The target is a GTP-binding protein, with this sequence: MQGTTRDAIDTPYAYEDQEYVIIDTAGMRKKGKIYETTEKYSVLRALRAIERSDVVLVVLNAEEGIQEQDKKIAGYAHEAGKAVVIVVNKWDAIEKDEKTMNVFTQQIREHFLFLDYAPIIFVSANTKQRVHQILPIIQRVSENHAMRIQSSILNEVIEDSVARNPAPTDKGRRLRIYYATQVAIKPPTFVVFVNEPELMHFSYERFLENRIRETFDFEGTPIRLITRARA

The starting binder is a nanobody, with both chains numbered sequentially: DVQLVESGGGLVQPGGSLRLSCAASGDVERIYATGWYRQAPGKQRELVATIISSGFTKYADSVKGRFTISRDNAKNTVYLQMNSLRPEDTAVYYCNAHLRYRGSVYYVYWGQGTLVTVSS

Predicted starting complex, target first:
């Protein structure tokens, strides 16, 4: 029987007009073996729950480690633009040393390269009380997910970033950024107006994103950069 | 690591007041958030109030206007001032602390609880 716990996939939680959904990927794998029909429906149900939420809690079991399904579900949450918190459940409270947390943290960061923005929170074995234990971080990431920043400050950050690390030339041409503005929240979305969008290479886009994250606290949320030509 | 010790619970008549304390020791510099929770017999543990390192506070609707959370940084102690107490406030009160580690890593620690009884 798949999904024997209500907390596993579709547990809505509302606080101050925000909707949170707990996605317990460990519960989805509890049977061990994957049947094509059963796995397909369980994954589809998880994807629909993610679409309805503002914040996705990706629950990992410290003893089972990180599985391919964990990466798949987390990747979907990222692509859907949801705020993400990684919850490590069943962490042994008796041996709470920093070295052990650092090792598991490194494993998480290596397996979820696209989720460096997501906080990792270690909780005790009592998973039934998981949501109220971590409400402060949920609130923090939810606020960051809906954050709107001033265009003047955003443009100062971008201008400084370009001055420190100019875009590489491509066939004698260089990316020129005219200005940027925020056009959406949930997730924070910025349009960057440029001379030629084809000159915005992936590595340079990531460089700009990292510079923005150094100035503005977007912990727990993806941010999106959309490159547009200026007429 | 931190250790959290709750105190200040007891028996009080309806309409009375109590002040709970949550004293923290250990890696107190890492505490980014502290919260008070309560668990009545036969019920699930529920949020009462939280305070984050910036001083921002949040309260459950059932206690707004009656309870105040505050922090004394010199004593590493978080207080819950409970006024206009009602019988439905009877519960074991727990504090927790969220410690923030480098790299956006967090751990939650709990105290052992202190009993508050509101009755004639």
């Amino acid at each position: 029987m798949q999904g024997t716990t209500r907390d596993a996939i579709d547990t809505p939680y509302a606080y101050e007009d925000q909707e949170y959904v707990i996605i317990d990927t460990a519960g989805m794998r509890k049977k061990g073996k994957i049947y094509e029909t059963t796995e397909k429906y369980s994954v589809l149900r998880a994807l629909r729950a993610i679409e309805r939420s503002d914040v996705v809690l990706v629950v990992l079991n410290a003893e089972e480690g990180i599985q391919e399904q964990d990466k798949k579900i987390a990747g979907y949450a990222h692509e859907a633009g949801k705020a993400v918190v990684i919850v490590v459940n069943k962490w042994d409270a008796i041996e709470k040393d920093e070295k052990t947390m650092n090792v598991f943290t490194q494993q998480i960061r290596e397996h979820f390269l696209f989720l460096d923005y997501a906080p990792i929170i270690f909780v005790s074995a009592n998973t039934k009380q998981r949501v109220h234990q971590i409400l402060p971080i949920i609130q923090r990431v939810s606020e960051n997910h809906a954050m709107r920043i001033q265009s003047s400050i955003l443009n100062e950050v971008i201008e400084d970033s370009v001055a420190r690390n100019p875009a590489p030339t491509d066939k004698g041409r260089r990316l020129r950024i005219y200005y940027a503005t925020q056009v959406a929240i949930k997730p924070p979305t910025f349009v960057v107006f440029v001379n030629e969008p084809e000159l915005m290479h992936f590595s340079y886009e990531r460089f700009l994103e990292n510079r923005i994250r150094e100035t503005f606290d977007f912990e727990g949320t993806p941010i999106r950069l959309i490159t547009r030509a200026r007429a | 690591d931190v250790q959290l010790v709750e105190s200040g619970g007891g028996l009080v008549q309806p309409g009375g007041s109590l002040r709970l304390s949550c004293a923290a020791s250990g890696d107190v510099e890492r505490i980014y958030a502290t919260g008070w929770y309560r668990q009545a017999p036969g019920k699930q543990r529920e949020l009462v109030a939280t305070i984050i390192s910036s001083g921002f506070t949040k309260y459950a609707d059932s206690v707004k206007g009656r309870f105040t959370i505050s922090r004394d940084n010199a004593k590493n102690t978080v207080y819950l001032q409970m006024n206009s107490l009602r019988p439905e406030d009877t519960a074991v009160y727990y504090c927790n602390a969220h410690l923030r580690y480098r790299g956006s890593v967090y751990y939650v620690y709990w105290g052992q609880g202190t009993l508050v009884t509101v009755s004639s």

All structures and outcomes here are computed rather than measured, with each effect judged by comparing predicted interfaces.

Q: Binder R30, in CDR1, forms a salt bridge with target E98. Y106, in CDR3, lies against target P119, I121 and I137 and hydrogen-bonds to E219. What does R30Y/Y106F do?

A: The modelled interface deteriorates sharply, and no reliable placement emerges. Losing the charge, the hydroxyl or both could be responsible.

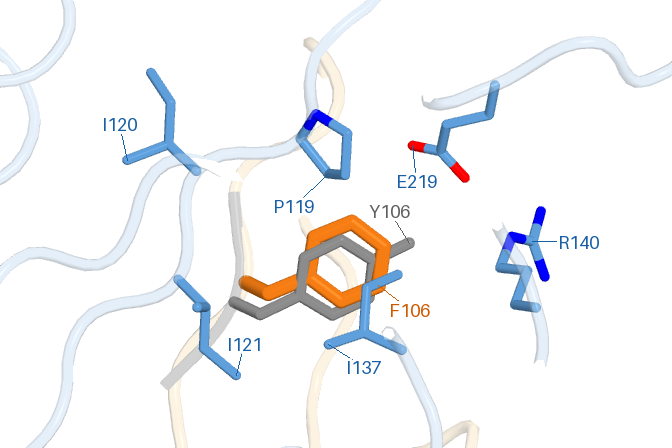
Y106F near target I121, I137 and E219, with old side chains gray, new ones orange and target residues blue. These views use one predicted model apiece and draw its polar contacts as dashes; the discussion ignores those that don't recur across predictions.

Q: In CDR3, Y107 rests on target W91 and F122, while V108 touches target I121 and V123 and pairs backbones with F122. How does Y107N/V108T fare?

A: The binder cannot be placed with confidence, a large deterioration. Two polar substitutions together may weaken this hydrophobic stretch.

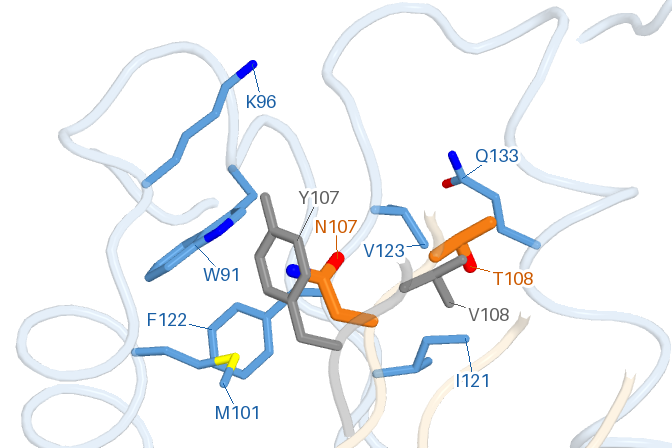
Y107N/V108T near target W91, I121, F122 and V123.

Q: K58, in CDR2, pairs with target E16. S104, in CDR3, hydrogen-bonds to target E219 and the I120 backbone, and V108 adjoins target F122. What follows from K58R/S104L/V108H?

A: The modelled interface deteriorates severely. With no dependable pose, contacts cannot show which swap matters.

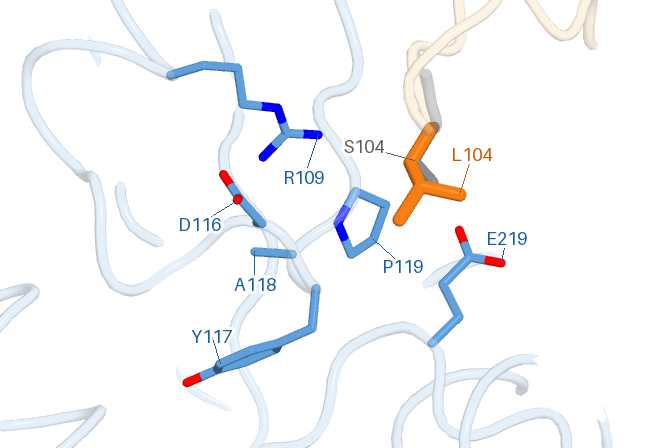
S104L near target R109, P119 and E219.

Q: In CDR3, the G103 backbone hydrogen-bonds to target R109, V105 touches target T105 and F122, and Y109 has no lasting contact. What about G103S/V105I/Y109S?

A: The modelled interface deteriorates. I105 adds target M101 and S109 stays unengaged, but S103 only grazes target R109. Glycine may allow a backbone shape that serine finds harder.

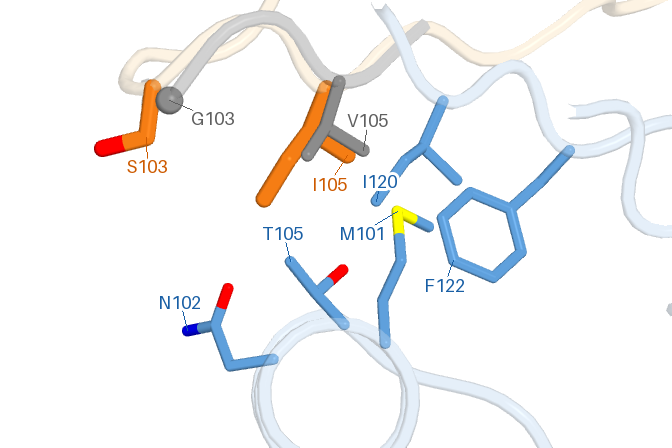
V105I/G103S near target M101, T105 and F122.

Q: H98, in CDR3, hydrogen-bonds to the target's Q133 backbone and touches I134 and P136. Binder Y109 remains unengaged. What does H98F/Y109E bring?

A: The modelled interface improves, making this the running best. F98 gives up the hydrogen bond but meets target I121, I134, P136 and I137, while E109 just brushes target K96. Nearby, S104 replaces G103 in bonding to target R109. A nonpolar ring probably suits this hydrophobic patch, though neither swap is tested alone.

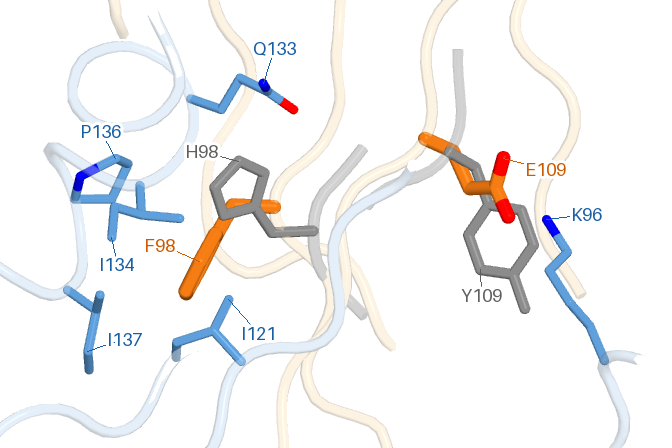
H98F/Y109E near target K96, I121, I134, P136 and I137.

Q: With H98F/Y109E carried forward, binder S104 contacts target R109, P119 and I120, and Y107 leans on target F122. How does S104R/Y107N compare?

A: A steep deterioration leaves the binder without a trustworthy pose. Changing both residues may unsettle CDR3 in this background.

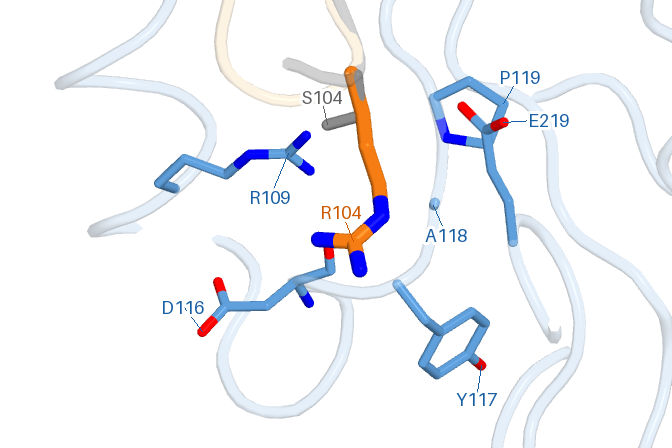
S104R near target R109, D116, Y117 and E219.

Q: Binder S104 pairs backbones with target I120. Y106 does so with I120 and F122, and also hydrogen-bonds to target R140 and E219. What happens with S104T/Y106K?

A: The modelled interface deteriorates greatly. The binder adopts a different pose, where neither new residue holds a contact. Lysine probably cannot replace the ring's broad nonpolar surface.

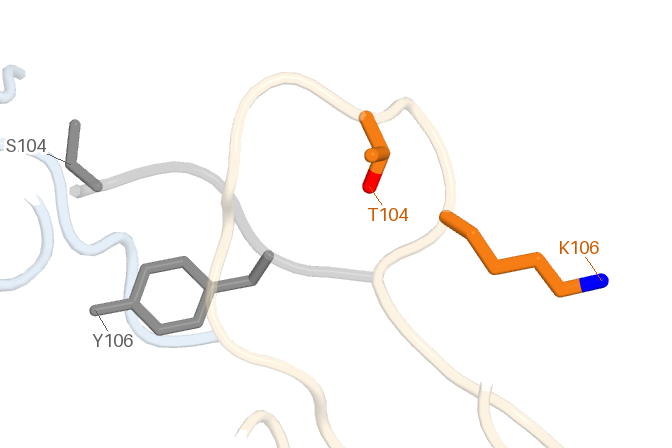
Y106K/S104T, with the old binder laid onto the new pose and no target residue close enough to draw.

Q: Y32, in CDR1, touches target P136, and the Y106 ring covers target P119, I121 and I137. What does Y32D/Y106R do?

A: This variant's modelled interface deteriorates. D32 finds no steady partner. R106 keeps the backbone pairing and forms a salt bridge with target E219, but loses P119 and I137 and sits near the positive R140. Reduced packing and repulsion may outweigh the bridge.

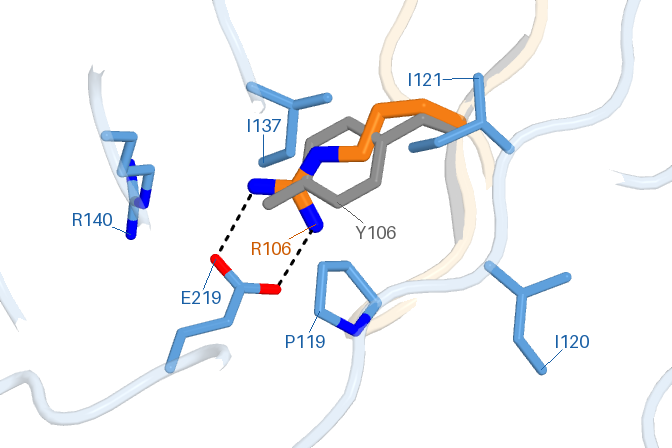
Y106R near target I121, I137, R140 and E219.

Q: Binder S104 hydrogen-bonds to target R109, and V105 sits against target M101 and F122. Where does S104V/V105M lead?

A: It leads to a large deterioration, with a shifted pose. V104 loses the R109 bond, M105 adds target N102 and T105, and binder Y32 and A33 leave target P136. The extra bulk may push the binder out of position.

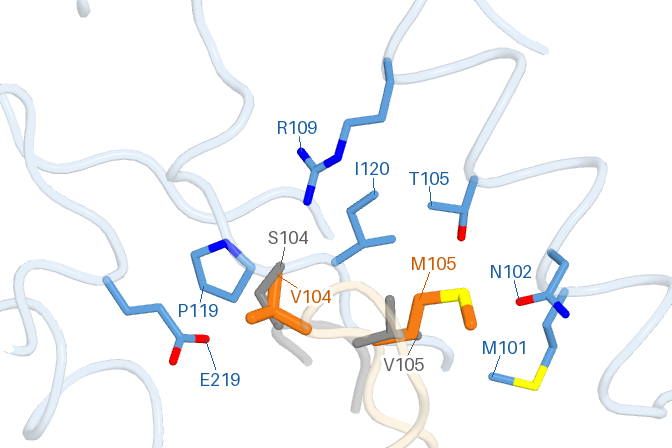
S104V/V105M near target M101, T105, R109 and P119.

Q: Binder S104 lies beside target P119, and Y107 against target F122. What comes of S104E/Y107L?

A: The modelled interface deteriorates badly. The pose moves, neither new residue keeps a partner, and CDR1 slips off target P136. Glutamate may be unwelcome near the target's acidic D116 and E219.

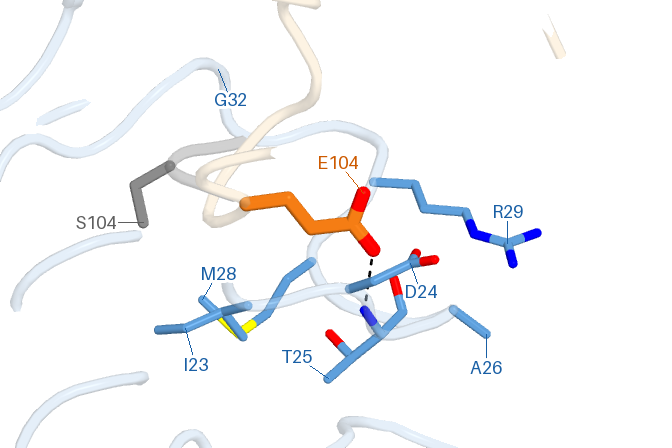
S104E near target D24, T25 and R29, with the old binder laid onto the new pose.

Q: Binder Y32 touches target P136, and E109 skims target K96. What is the effect of Y32R/E109R?

A: The modelled interface is essentially unchanged, and the running best stays. Binder R32 has no stable contact, and binder R109 still skims K96. Tolerance of this charge reversal suggests position 109 contributes little.

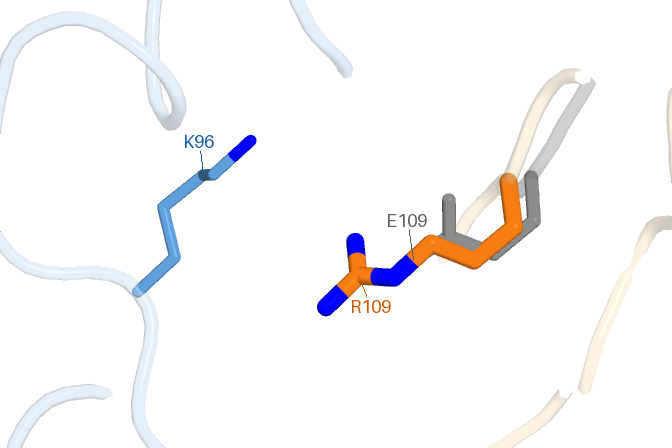
Binder E109R near target K96.

Q: Y101, in CDR3, touches target E98 and M101 and hydrogen-bonds to N102. Y106 hydrogen-bonds to target R140 and E219. What does Y101F/Y106F do?

A: The modelled interface deteriorates. Both rings keep most of their packing and the backbone pairing survives, but those side-chain hydrogen bonds vanish. At least one hydroxyl therefore seems useful.

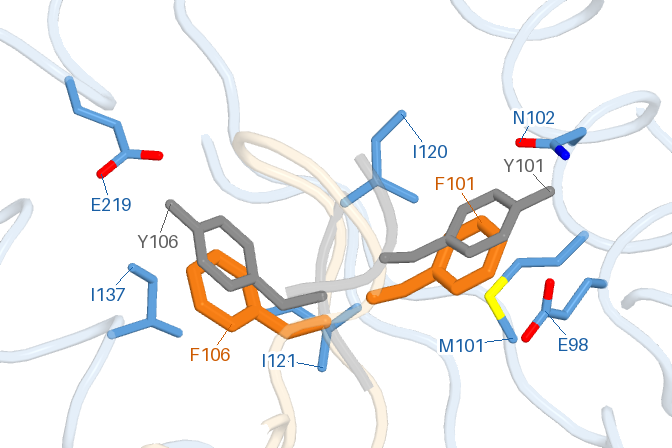
Y106F/Y101F near target E98, N102, I121 and E219.

Q: Binder Y32 and A33 both touch target P136, while S104 bonds to target R109 and I120. How does Y32D/A33V/S104R fare?

A: The modelled interface improves, and all three swaps enter the running best. In a shifted pose, D32 forms a salt bridge with target R140 and V33 keeps P136. R104 retains I120 and reaches target Y117, E219 and the D116 backbone. Binder K58 also pairs with target E143. Better charge matching may help, but Y32D and S104R each appeared in a poorer variant, so their value seems to depend on context.

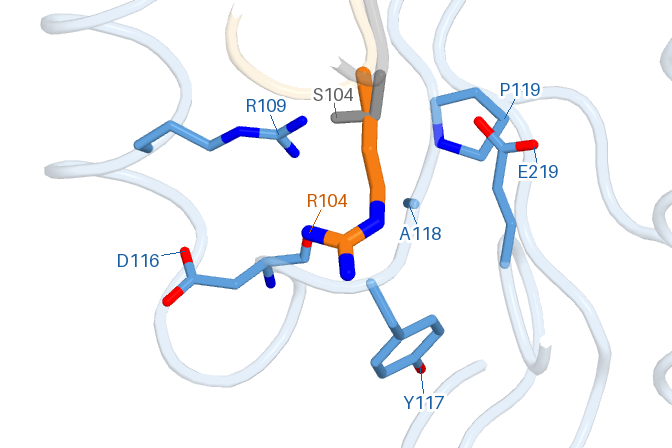
S104R near target D116, Y117 and E219.

Q: Binder R104 now bonds to the backbones of target D116 and I120. Y107 touches target W91 and F122 and hydrogen-bonds to K96. What does R104P/Y107N bring?

A: The modelled interface improves, and this variant becomes the running best. P104 nestles against target P119 and E219, keeps the I120 pairing and accepts a backbone hydrogen bond from target R109. N107 only grazes W91 and F122. Proline may hold the loop in a suitable shape, although its effect is not isolated. The Y107 ring appears dispensable here.

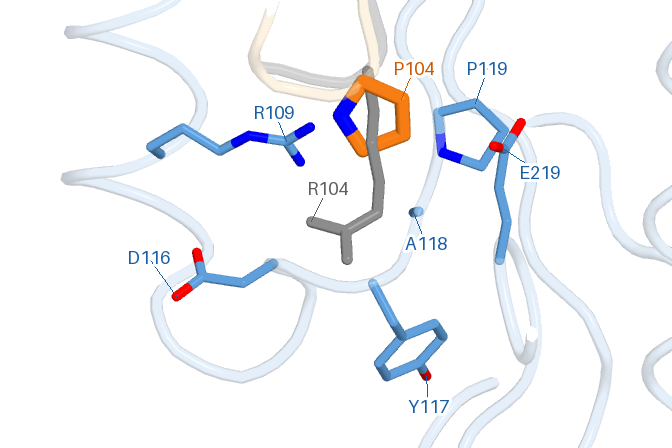
R104P near target R109, P119 and E219.

Q: With R104P/Y107N carried forward, binder R30 still pairs with target E98, and Y101 lies against target E98 and M101. What about R30D/Y101L?

A: A large deterioration follows. D30 has no lasting partner, L101 scarcely reaches M101, and binder P104 and V108 lose hydrogen bonds to target R109 and F122. An acid facing E98 and a missing ring could both loosen the fit.

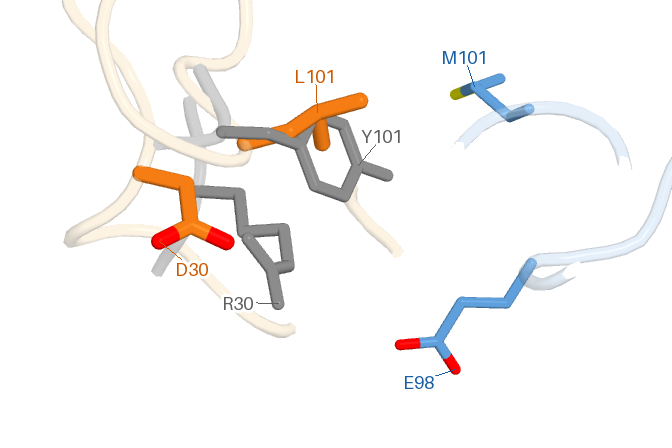
Y101L/R30D near target E98 and M101.

Q: Binder Y106 spans target P119, I121, I137, R140 and E219, while N107 brushes target W91 and F122. What does Y106D/N107M do?

A: The modelled interface deteriorates drastically, with no credible placement. Aspartate would probably put a negative charge among hydrophobic residues and beside E219.

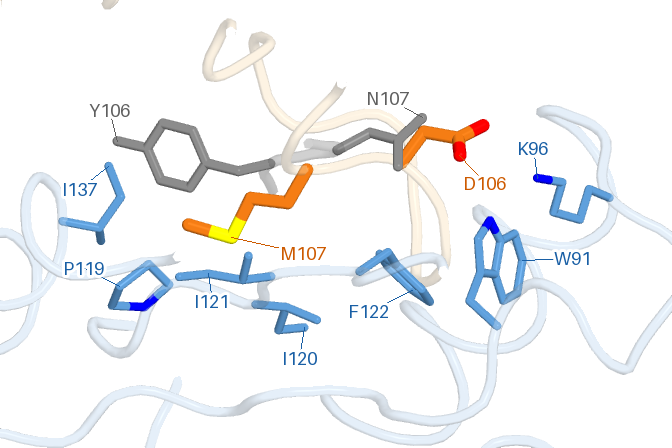
Y106D/N107M near target W91, P119, I121 and F122, with the variant laid onto the earlier design's pose.

The best design carries Y32D/A33V/H98F/S104P/Y107N/Y109E, and its confidently predicted interface is greatly improved over the start: DVQLVESGGGLVQPGGSLRLSCAASGDVERIDVTGWYRQAPGKQRELVATIISSGFTKYADSVKGRFTISRDNAKNTVYLQMNSLRPEDTAVYYCNAFLRYRGPVYNVEWGQGTLVTVSS

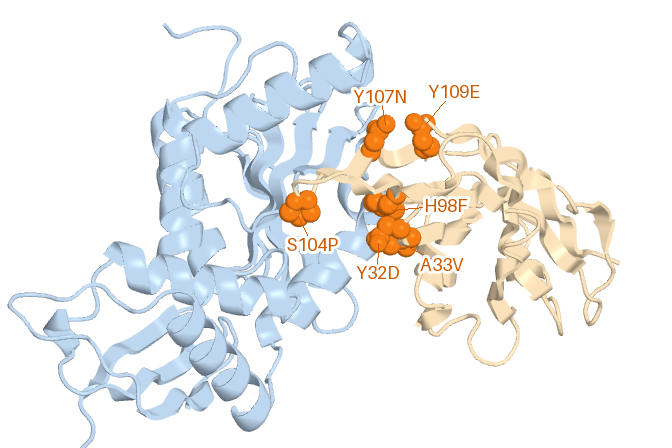
The final complex, with the target pale blue, the binder pale orange and changed side chains as orange spheres.

The predictions favor a binder whose CDR3 pairs its backbone with target I120 and F122 through positions 104, 106 and 108. Tyrosine suits 106, where it offers a ring to target P119, I121 and I137 and a hydroxyl to R140 and E219. Phenylalanine at 98 and valine at 33 cover the hydrophobic patch around target P136. The preferred loop also has Y101 by target M101, glycine at 103, proline at 104 and valine at 105 and 108.

Around this core, the models favor opposite charges: binder R30 with target E98, D32 with target R140, and K58 with target E143. Position 109 appears permissive, and 107 accepts asparagine in the final setting. The predictions argue against replacing Y106, removing the positive charge at 30, or placing an acid at 104. Every variant combines swaps, so these preferences are inferences that may depend on neighboring residues.